Designing an antibody Fv against a Flavobacterium HTH-like domain-containing protein

Target, the HTH-like domain-containing protein: MSIAELGVILSDMYNNSPKEDAALMIRLFGIRYAAEIKKDNYSNEEIMKASGISNLYLNELSKGLKLSEYVSPKQL

Starting Fv, numbered sequentially along each chain: VH: QVQLQESGPGLVKPSQTLSLTCSFSGFSLSTYDVGIGWIRQPSGKGLEWLAYIGRYDKKYYNPSLKSRLTISKDTSKNQVSLKITSVTAADTAVYFCARELPFGASYWGQGTLVTVSS VL: DIQMTQSTSSLSASVGDRVTITCRASQRIKKHVAWYQQKPGKAVKLLIYYVSYLESGVPSRFSGSGSGTDYTLTISSLQQEDFATYFCQQSFKYPRTFGQGTKLEIK

A model of the two together, with the target as the first chain:
Amino acid sequence: MSIAELGVILSDMYNNSPKEDAALMIRLFGIRYAAEIKKDNYSNEEIMKASGISNLYLNELSKGLKLSEYVSPKQL
Amino acid sequence: QVQLQESGPGLVKPSQTLSLTCSFSGFSLSTYDVGIGWIRQPSGKGLEWLAYIGRYDKKYYNPSLKSRLTISKDTSKNQVSLKITSVTAADTAVYFCARELPFGASYWGQGTLVTVSS
Amino acid sequence: DIQMTQSTSSLSASVGDRVTITCRASQRIKKHVAWYQQKPGKAVKLLIYYVSYLESGVPSRFSGSGSGTDYTLTISSLQQEDFATYFCQQSFKYPRTFGQGTKLEIK
Repeated sequence: MSIAELGVILSDMYNNSPKEDAALMIRLFGIRYAAEIKKDNYSNEEIMKASGISNLYLNELSKGLKLSEYVSPKQL
Repeated sequence: QVQLQESGPGLVKPSQTLSLTCSFSGFSLSTYDVGIGWIRQPSGKGLEWLAYIGRYDKKYYNPSLKSRLTISKDTSKNQVSLKITSVTAADTAVYFCARELPFGASYWGQGTLVTVSS
Repeated sequence: DIQMTQSTSSLSASVGDRVTITCRASQRIKKHVAWYQQKPGKAVKLLIYYVSYLESGVPSRFSGSGSGTDYTLTISSLQQEDFATYFCQQSFKYPRTFGQGTKLEIK
């Protein structure tokens, strides 16, 4: 997947969730797409820029990627 | 490079089972929210979405065909199969497979014609 | 099921024209709209996703807009290679559904 495709997915998850869950959606994105992000060595900054989400949330994406080492997304 | 290719029987008799195979390369079904979808188009008509299979065998079917559809995958061969039981002339169409993302079908095969005729 | 309606089944235009194709959803779909181009003998091509994002390699004369239930595809200056059939699709809910298609023909 391209950075642009990942950015649209992240933007959709963030903007179409309840506001109290917005930061959690960024972490969930990092858990779900960690393999794709790591495979192509995409920078977290590039993905955040493509999503249009404030760089104030950059650490939330990093936390999601780290959490992917310990958890897996639900099978739905 | 992303590529998809359909293969099918060409001709199927009414009441038989239609079996289709999608062979793909350049991407993996192990990626979250990346899957294979099947779409068909009768001659001179529109597109009808049929089924999807993704990570962890996550499956969706078009309810208008209900229990007639079965989708499955063989990740070791990079192949996805679609079966349609009890076919009629209404199932005559070009059948496409495509790489599906949450926002659309980003790459399509060329399609394979299946004709249902006695 | 969410129905997608393209009210125009065919449209005649000349090279250089500005062309607009419309699509209406039977319910709000939160910008989950894609547009596809189909030519005889070629694979179906994704043009636009998430209302307005151009797929890689798609010329900038193609654009998309809309919200709620009403969405449009615009070709700002029609070229010879743009004569094709165009489909909208919603990706908000399963089953995915397509509009009926709009065939763009040479006048």

All structures and effects on binding here are computed predictions, not measurements.

1. With VH Y32L/Y56Q, the predicted interaction is essentially undisturbed. VH Leu32 still packs against target Arg32 and Tyr33, but lacks the tyrosine's hydrogen bond to Arg32 and its contact with Pro73. VH Gln56 only grazes target Gln75, where tyrosine had packed. The start remains the running best.

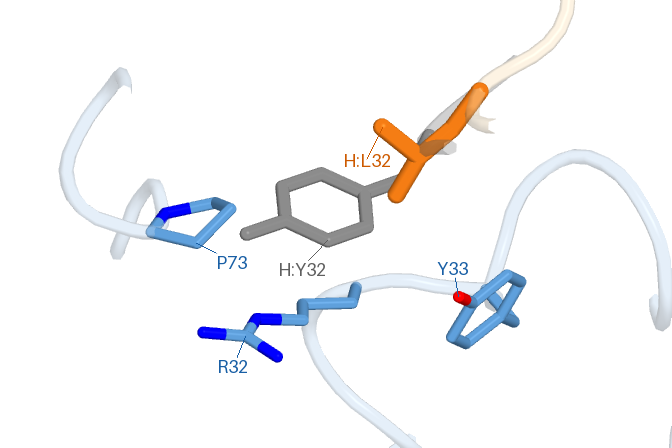
VH Y32L beside target Arg32, Tyr33 and Pro73, with the old side chain gray, the new one orange and target residues blue. Throughout, dashed lines are the polar contacts of just the one model drawn; the text follows the consensus of the predictions, so the two can differ.

2. For VH Y32A/F103Y, predicted binding moves downward. The original VH Tyr32 touches target Arg32, Tyr33 and Pro73, while VH Phe103 rests on target Glu5 and Ile9. The candidate cannot be placed reliably, so its contacts are unknown. Lost bulk at the first site or an added hydroxyl at the second could be responsible.

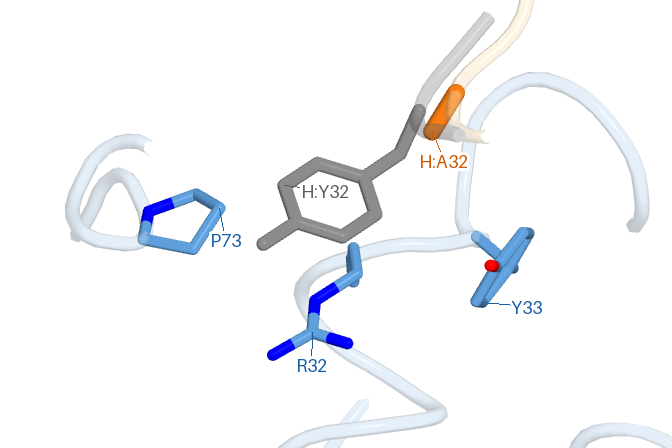
VH Y32A with target Arg32, Tyr33 and Pro73.

3. The VH Y60M/VL Y49N candidate is predicted to be detrimental. In the running best, VH Tyr60 hardly reaches target Leu76, whereas VL Tyr49 lies against target Val8. A small polar asparagine may cover that valine poorly, but there is no dependable model of the complex to check this.

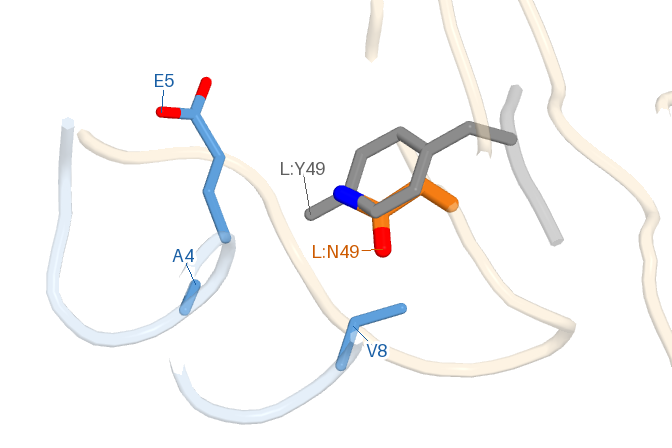
VL Y49N with target Ala4, Glu5 and Val8.

4. Introduced into this binder, VH P102W/F103M is a setback for predicted binding. Both original CDR-H3 residues pack against target Ile9, and VH Phe103 also meets target Glu5. The new arrangement is uncertain, though replacing a rigid proline and its aromatic neighbor could reshape the loop.

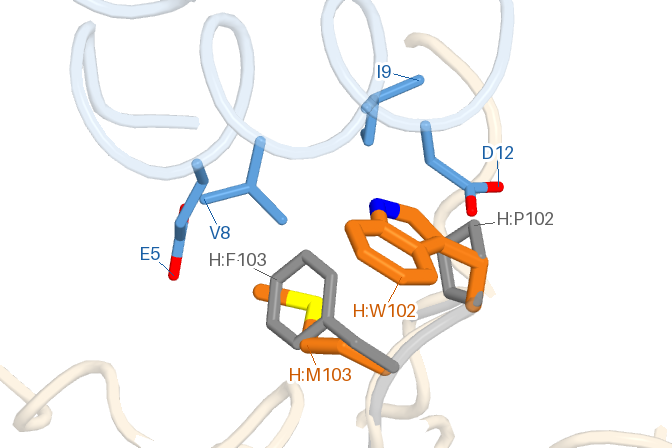
VH P102W/F103M laid onto the earlier design's pose, with target Glu5, Val8, Ile9 and Asp12.

5. VH F103A sends expected affinity down. Alanine removes the ring that covers target Glu5 and Ile9, and no trustworthy binding geometry emerges. Because this swap stands alone, it suggests that the position needs hydrophobic bulk.

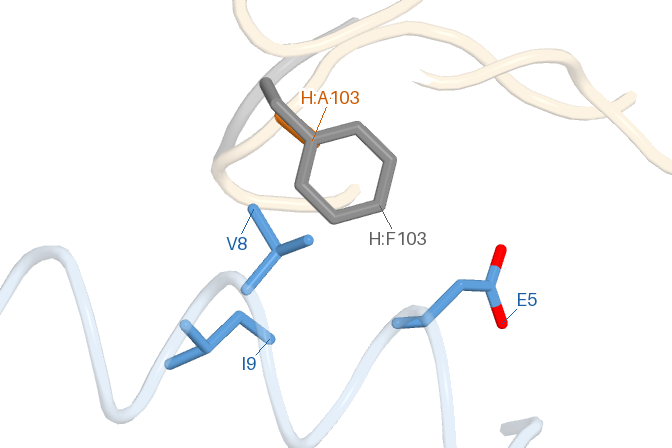
VH F103A with target Glu5, Val8 and Ile9.

6. Due to VL Y53V/E55Q, the modelled interaction is reinforced. VL Val53 keeps the tyrosine's contact with target Val8. VL Glu55 had put a negative charge near target Glu5, which neutral glutamine merely brushes. VH Phe103 also shifts its packing from target Glu5 to Asp12. Relief of repulsion is a plausible cause, although neither swap is tested alone. Both enter the running best.

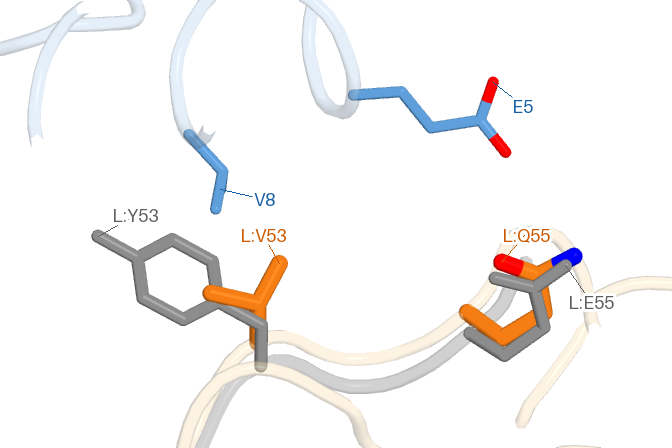
VL Y53V/E55Q with target Glu5 and Val8.

7. For VH Y56Q/Y60E, predicted binding moves sharply upward. VH Gln56 packs against target Gln75 as tyrosine did, and VH position 60 has no stable target contact before or after. The gains appear elsewhere: VH Tyr32 hydrogen-bonds to the target Lys74 backbone, VH Arg55 bonds to target Gln75, and VH Lys58 packs against that glutamine. The pair may help the loops settle around the target's C-terminal tail, and both swaps are carried forward.

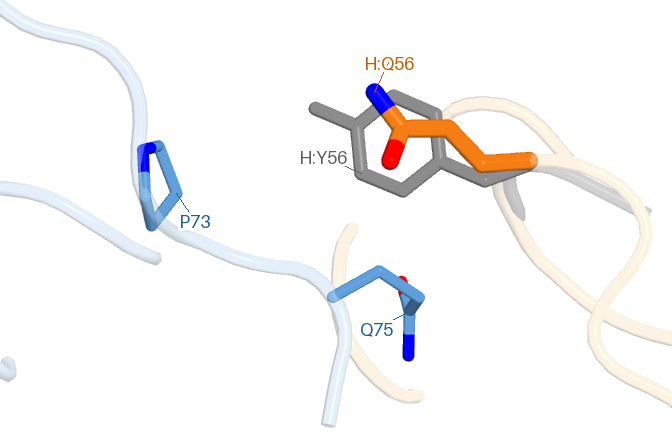
VH Y56Q with target Pro73 and Gln75.

8. On VH R55H/VL Y49E, the computed verdict is strongly detrimental. VH His55 preserves the hydrogen bond to target Gln75. VL Glu49, however, gives up packing on target Val8 and brings a like charge near target Glu5, whose salt bridge to VH Arg99 disappears. Repulsion at this acidic patch seems the likelier culprit.

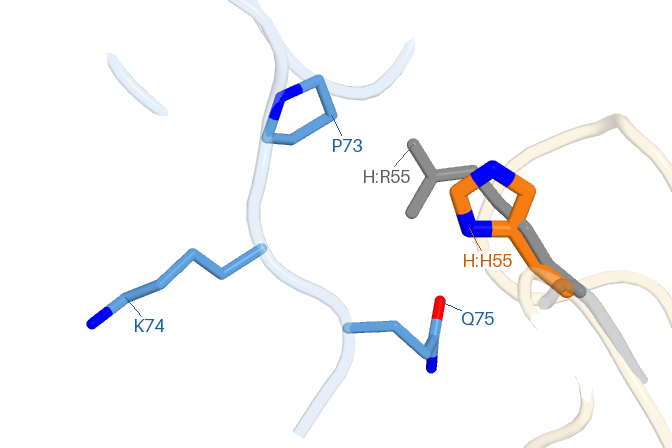
VH R55H with target Pro73, Lys74 and Gln75.

9. Introduced into the running best, VH R55F/VL Y49V is about neutral for predicted binding. VH Phe55 packs against target Gln75 instead of hydrogen-bonding to it, while VH Asp33 picks up bonds to that glutamine. VL Val49 still covers target Val8, suggesting that a nonpolar side chain can serve here without a ring. Neither swap is kept.

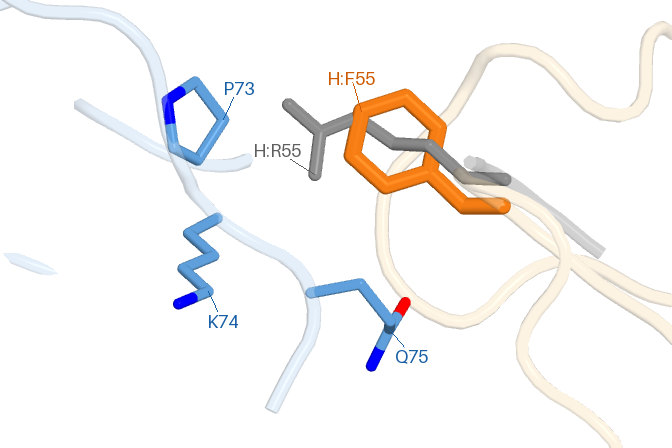
VH R55F with target Pro73, Lys74 and Gln75.

10. Due to VH Y32V/VL Y50Q, the predicted interaction is severely undermined. VH Val32 still touches target Arg32 and Tyr33, but loses Pro73 and the hydrogen bonds to Arg32 and the Lys74 backbone. VL Gln50 keeps target Val8 but lets go of Asp12. A new bond from VL His32 to target Asp12 apparently cannot make up for the two tyrosines.

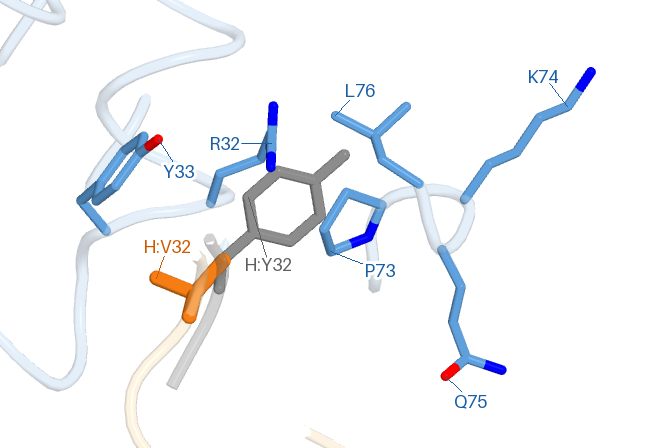
VH Y32V with target Arg32, Tyr33 and Pro73 through Leu76.

11. For VH K58N/S106D, expected binding moves steeply downward. The shorter VH Asn58 reaches target Gln75 but loses the lysine's packing and backbone hydrogen bond at Leu76. VH Asp106 sets a negative charge beside target Glu5, which serine only skimmed. A looser hold on the tail and charge repulsion may both contribute.

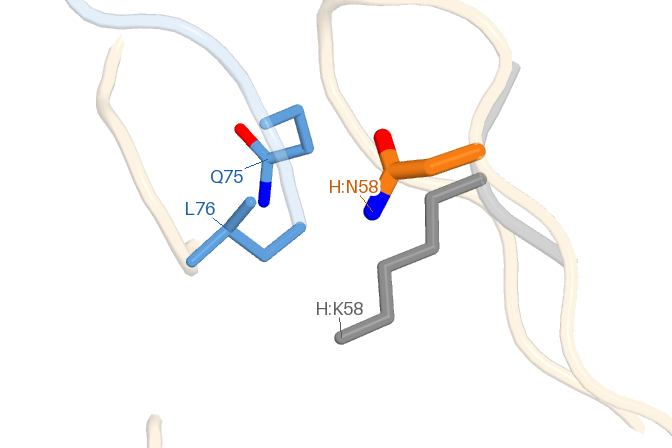
VH K58N with target Gln75 and Leu76.

12. The VH Y32R/R99K candidate is predicted to be highly detrimental. VH Arg32 hydrogen-bonds to the backbone of target Arg32, but brings like charges together and abandons target Pro73 and Lys74. VH Lys99, although still positive, fails to keep the salt bridge to target Glu5, perhaps because it lacks arginine's reach and geometry.

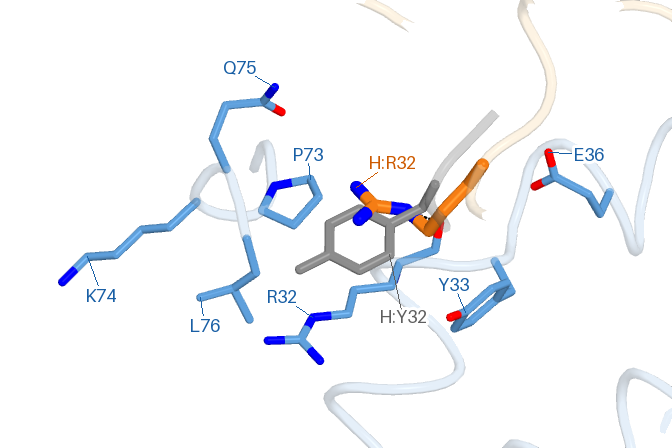
VH Y32R with target Arg32, Tyr33, Glu36 and Pro73 through Leu76.

13. Introduced alone, VL F92N is a setback for modelled binding. Neither side chain contacts the target consistently, so direct contacts do not explain the result. Elsewhere, VH Lys58 loses its packing on target Gln75 and its bond to the Leu76 backbone, hinting at an indirect shift in fit.

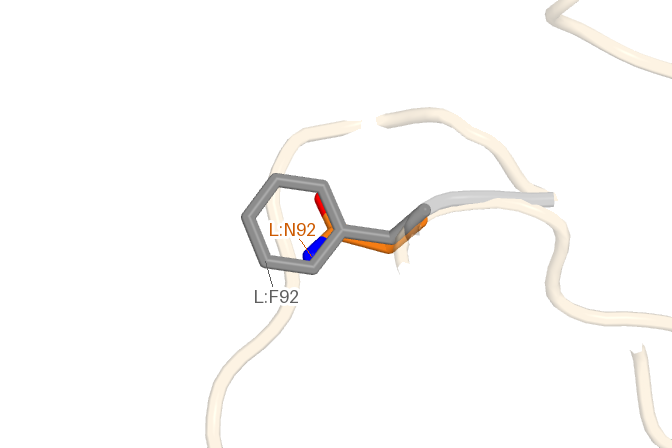
VL F92N, with no target residue close enough to be drawn.

14. VH E100Q sends expected affinity up. Neither residue has a lasting target contact, so the effect is probably indirect, perhaps through removing a negative charge next to VH Arg99. VH Tyr32 gains a hydrogen bond to the target Leu76 backbone. VH Asp33 leaves target Tyr33 and bonds to target Gln75, while VH Arg55 loses its own bond to that glutamine. The swap joins the running best.

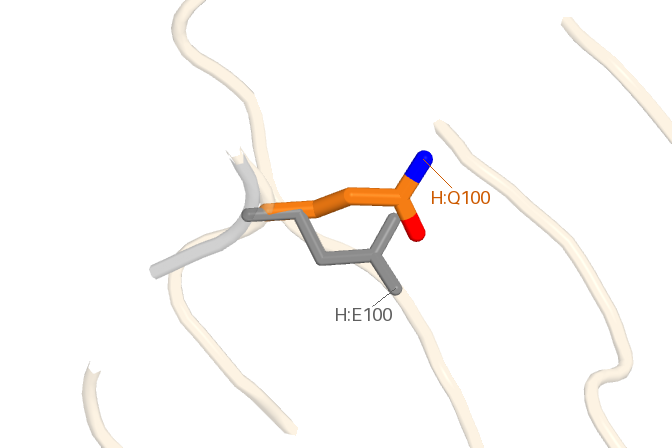
VH E100Q, with no target residue near enough to be shown.

15. Due to VH Y32V/D33Q, the computed interaction is greatly weakened. VH Val32 packs against target Tyr33 and Leu76 but forfeits the tyrosine's hydrogen bonds to target Arg32 and the tail backbone. VH Gln33 trades the bonds to target Gln75 for a bond to Tyr33 and contact with Leu76. Together, the swaps appear to disrupt the polar network holding the tail.

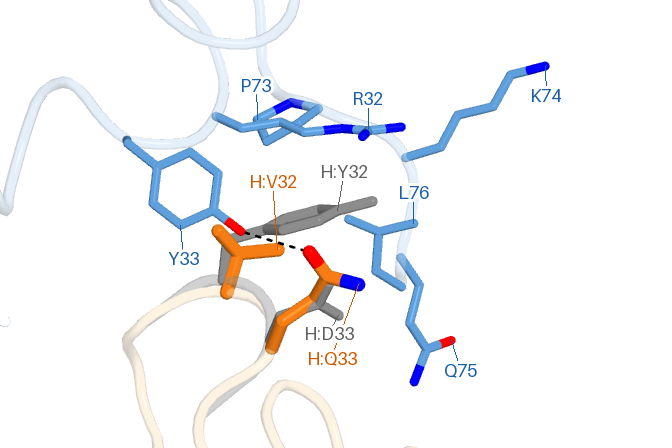
VH Y32V/D33Q with target Arg32, Tyr33 and Pro73 through Leu76.

16. For VH R99V/VL Y50I, predicted binding falls sharply. These aliphatic side chains cannot reproduce the VH Arg99 salt bridge to target Glu5 or the VL Tyr50 hydrogen bond to target Asp12. Losing both partners for these acids is a reasonable explanation, though the candidate's placement is too uncertain to show new contacts.

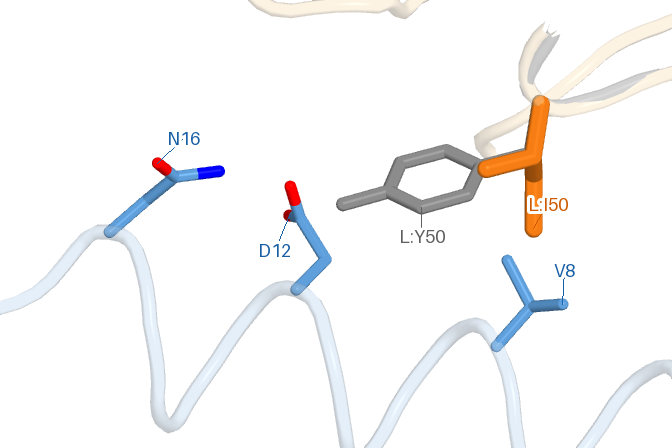
VL Y50I laid onto the earlier design's pose, with target Val8, Asp12 and Asn16.

The overall best is candidate 14, carrying VH Y56Q/Y60E/E100Q and VL Y53V/E55Q. Its interface is confidently modelled, and it is predicted to bind far better than the start.

Final sequence: VH: QVQLQESGPGLVKPSQTLSLTCSFSGFSLSTYDVGIGWIRQPSGKGLEWLAYIGRQDKKEYNPSLKSRLTISKDTSKNQVSLKITSVTAADTAVYFCARQLPFGASYWGQGTLVTVSS VL: DIQMTQSTSSLSASVGDRVTITCRASQRIKKHVAWYQQKPGKAVKLLIYYVSVLQSGVPSRFSGSGSGTDYTLTISSLQQEDFATYFCQQSFKYPRTFGQGTKLEIK

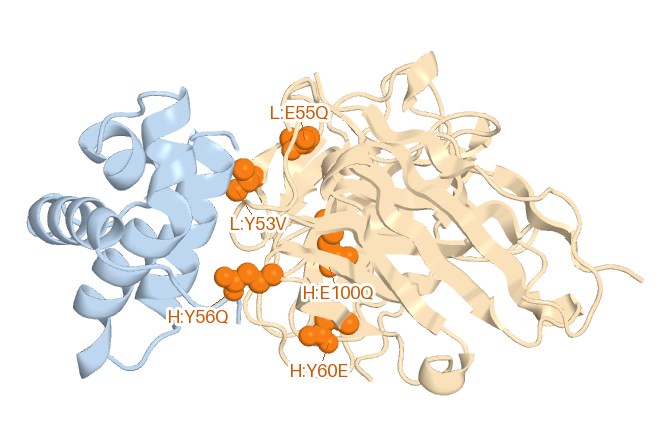
The whole final complex, with the target pale blue, the binder pale orange and side chains that differ from the start as orange spheres.

Along the target's first helix, the predictions favor nonpolar cover for Val8 and Ile9, supplied by VH Pro102 and Phe103 and VL positions 49, 50 and 53. Valine appears sufficient at VL 49 and 53, whereas VH 103 seems to need bulk. The helix's acids are best met by a VH Arg99 salt bridge to target Glu5 and a VL Tyr50 hydrogen bond to target Asp12.

Across the rest of the site, the predictions favor VH Tyr32 bridging target Arg32, Tyr33 and the tail, with VH Thr31 bonding to target Glu36. Hydrogen-bonding residues at VH Asp33, Arg55, Gln56 and Lys58 hold target Pro73 through Leu76. Away from direct contact, VH Gln100 and VL Phe92 are preferred, and VH Glu60 is favored in combination with Gln56.

The predictions disfavor acids near target Glu5, at VL 49, VL 55 or VH 106, along with small or positive residues at VH 32 and a shortened VH 58. These warnings rest on paired swaps, so each position's share remains an inference.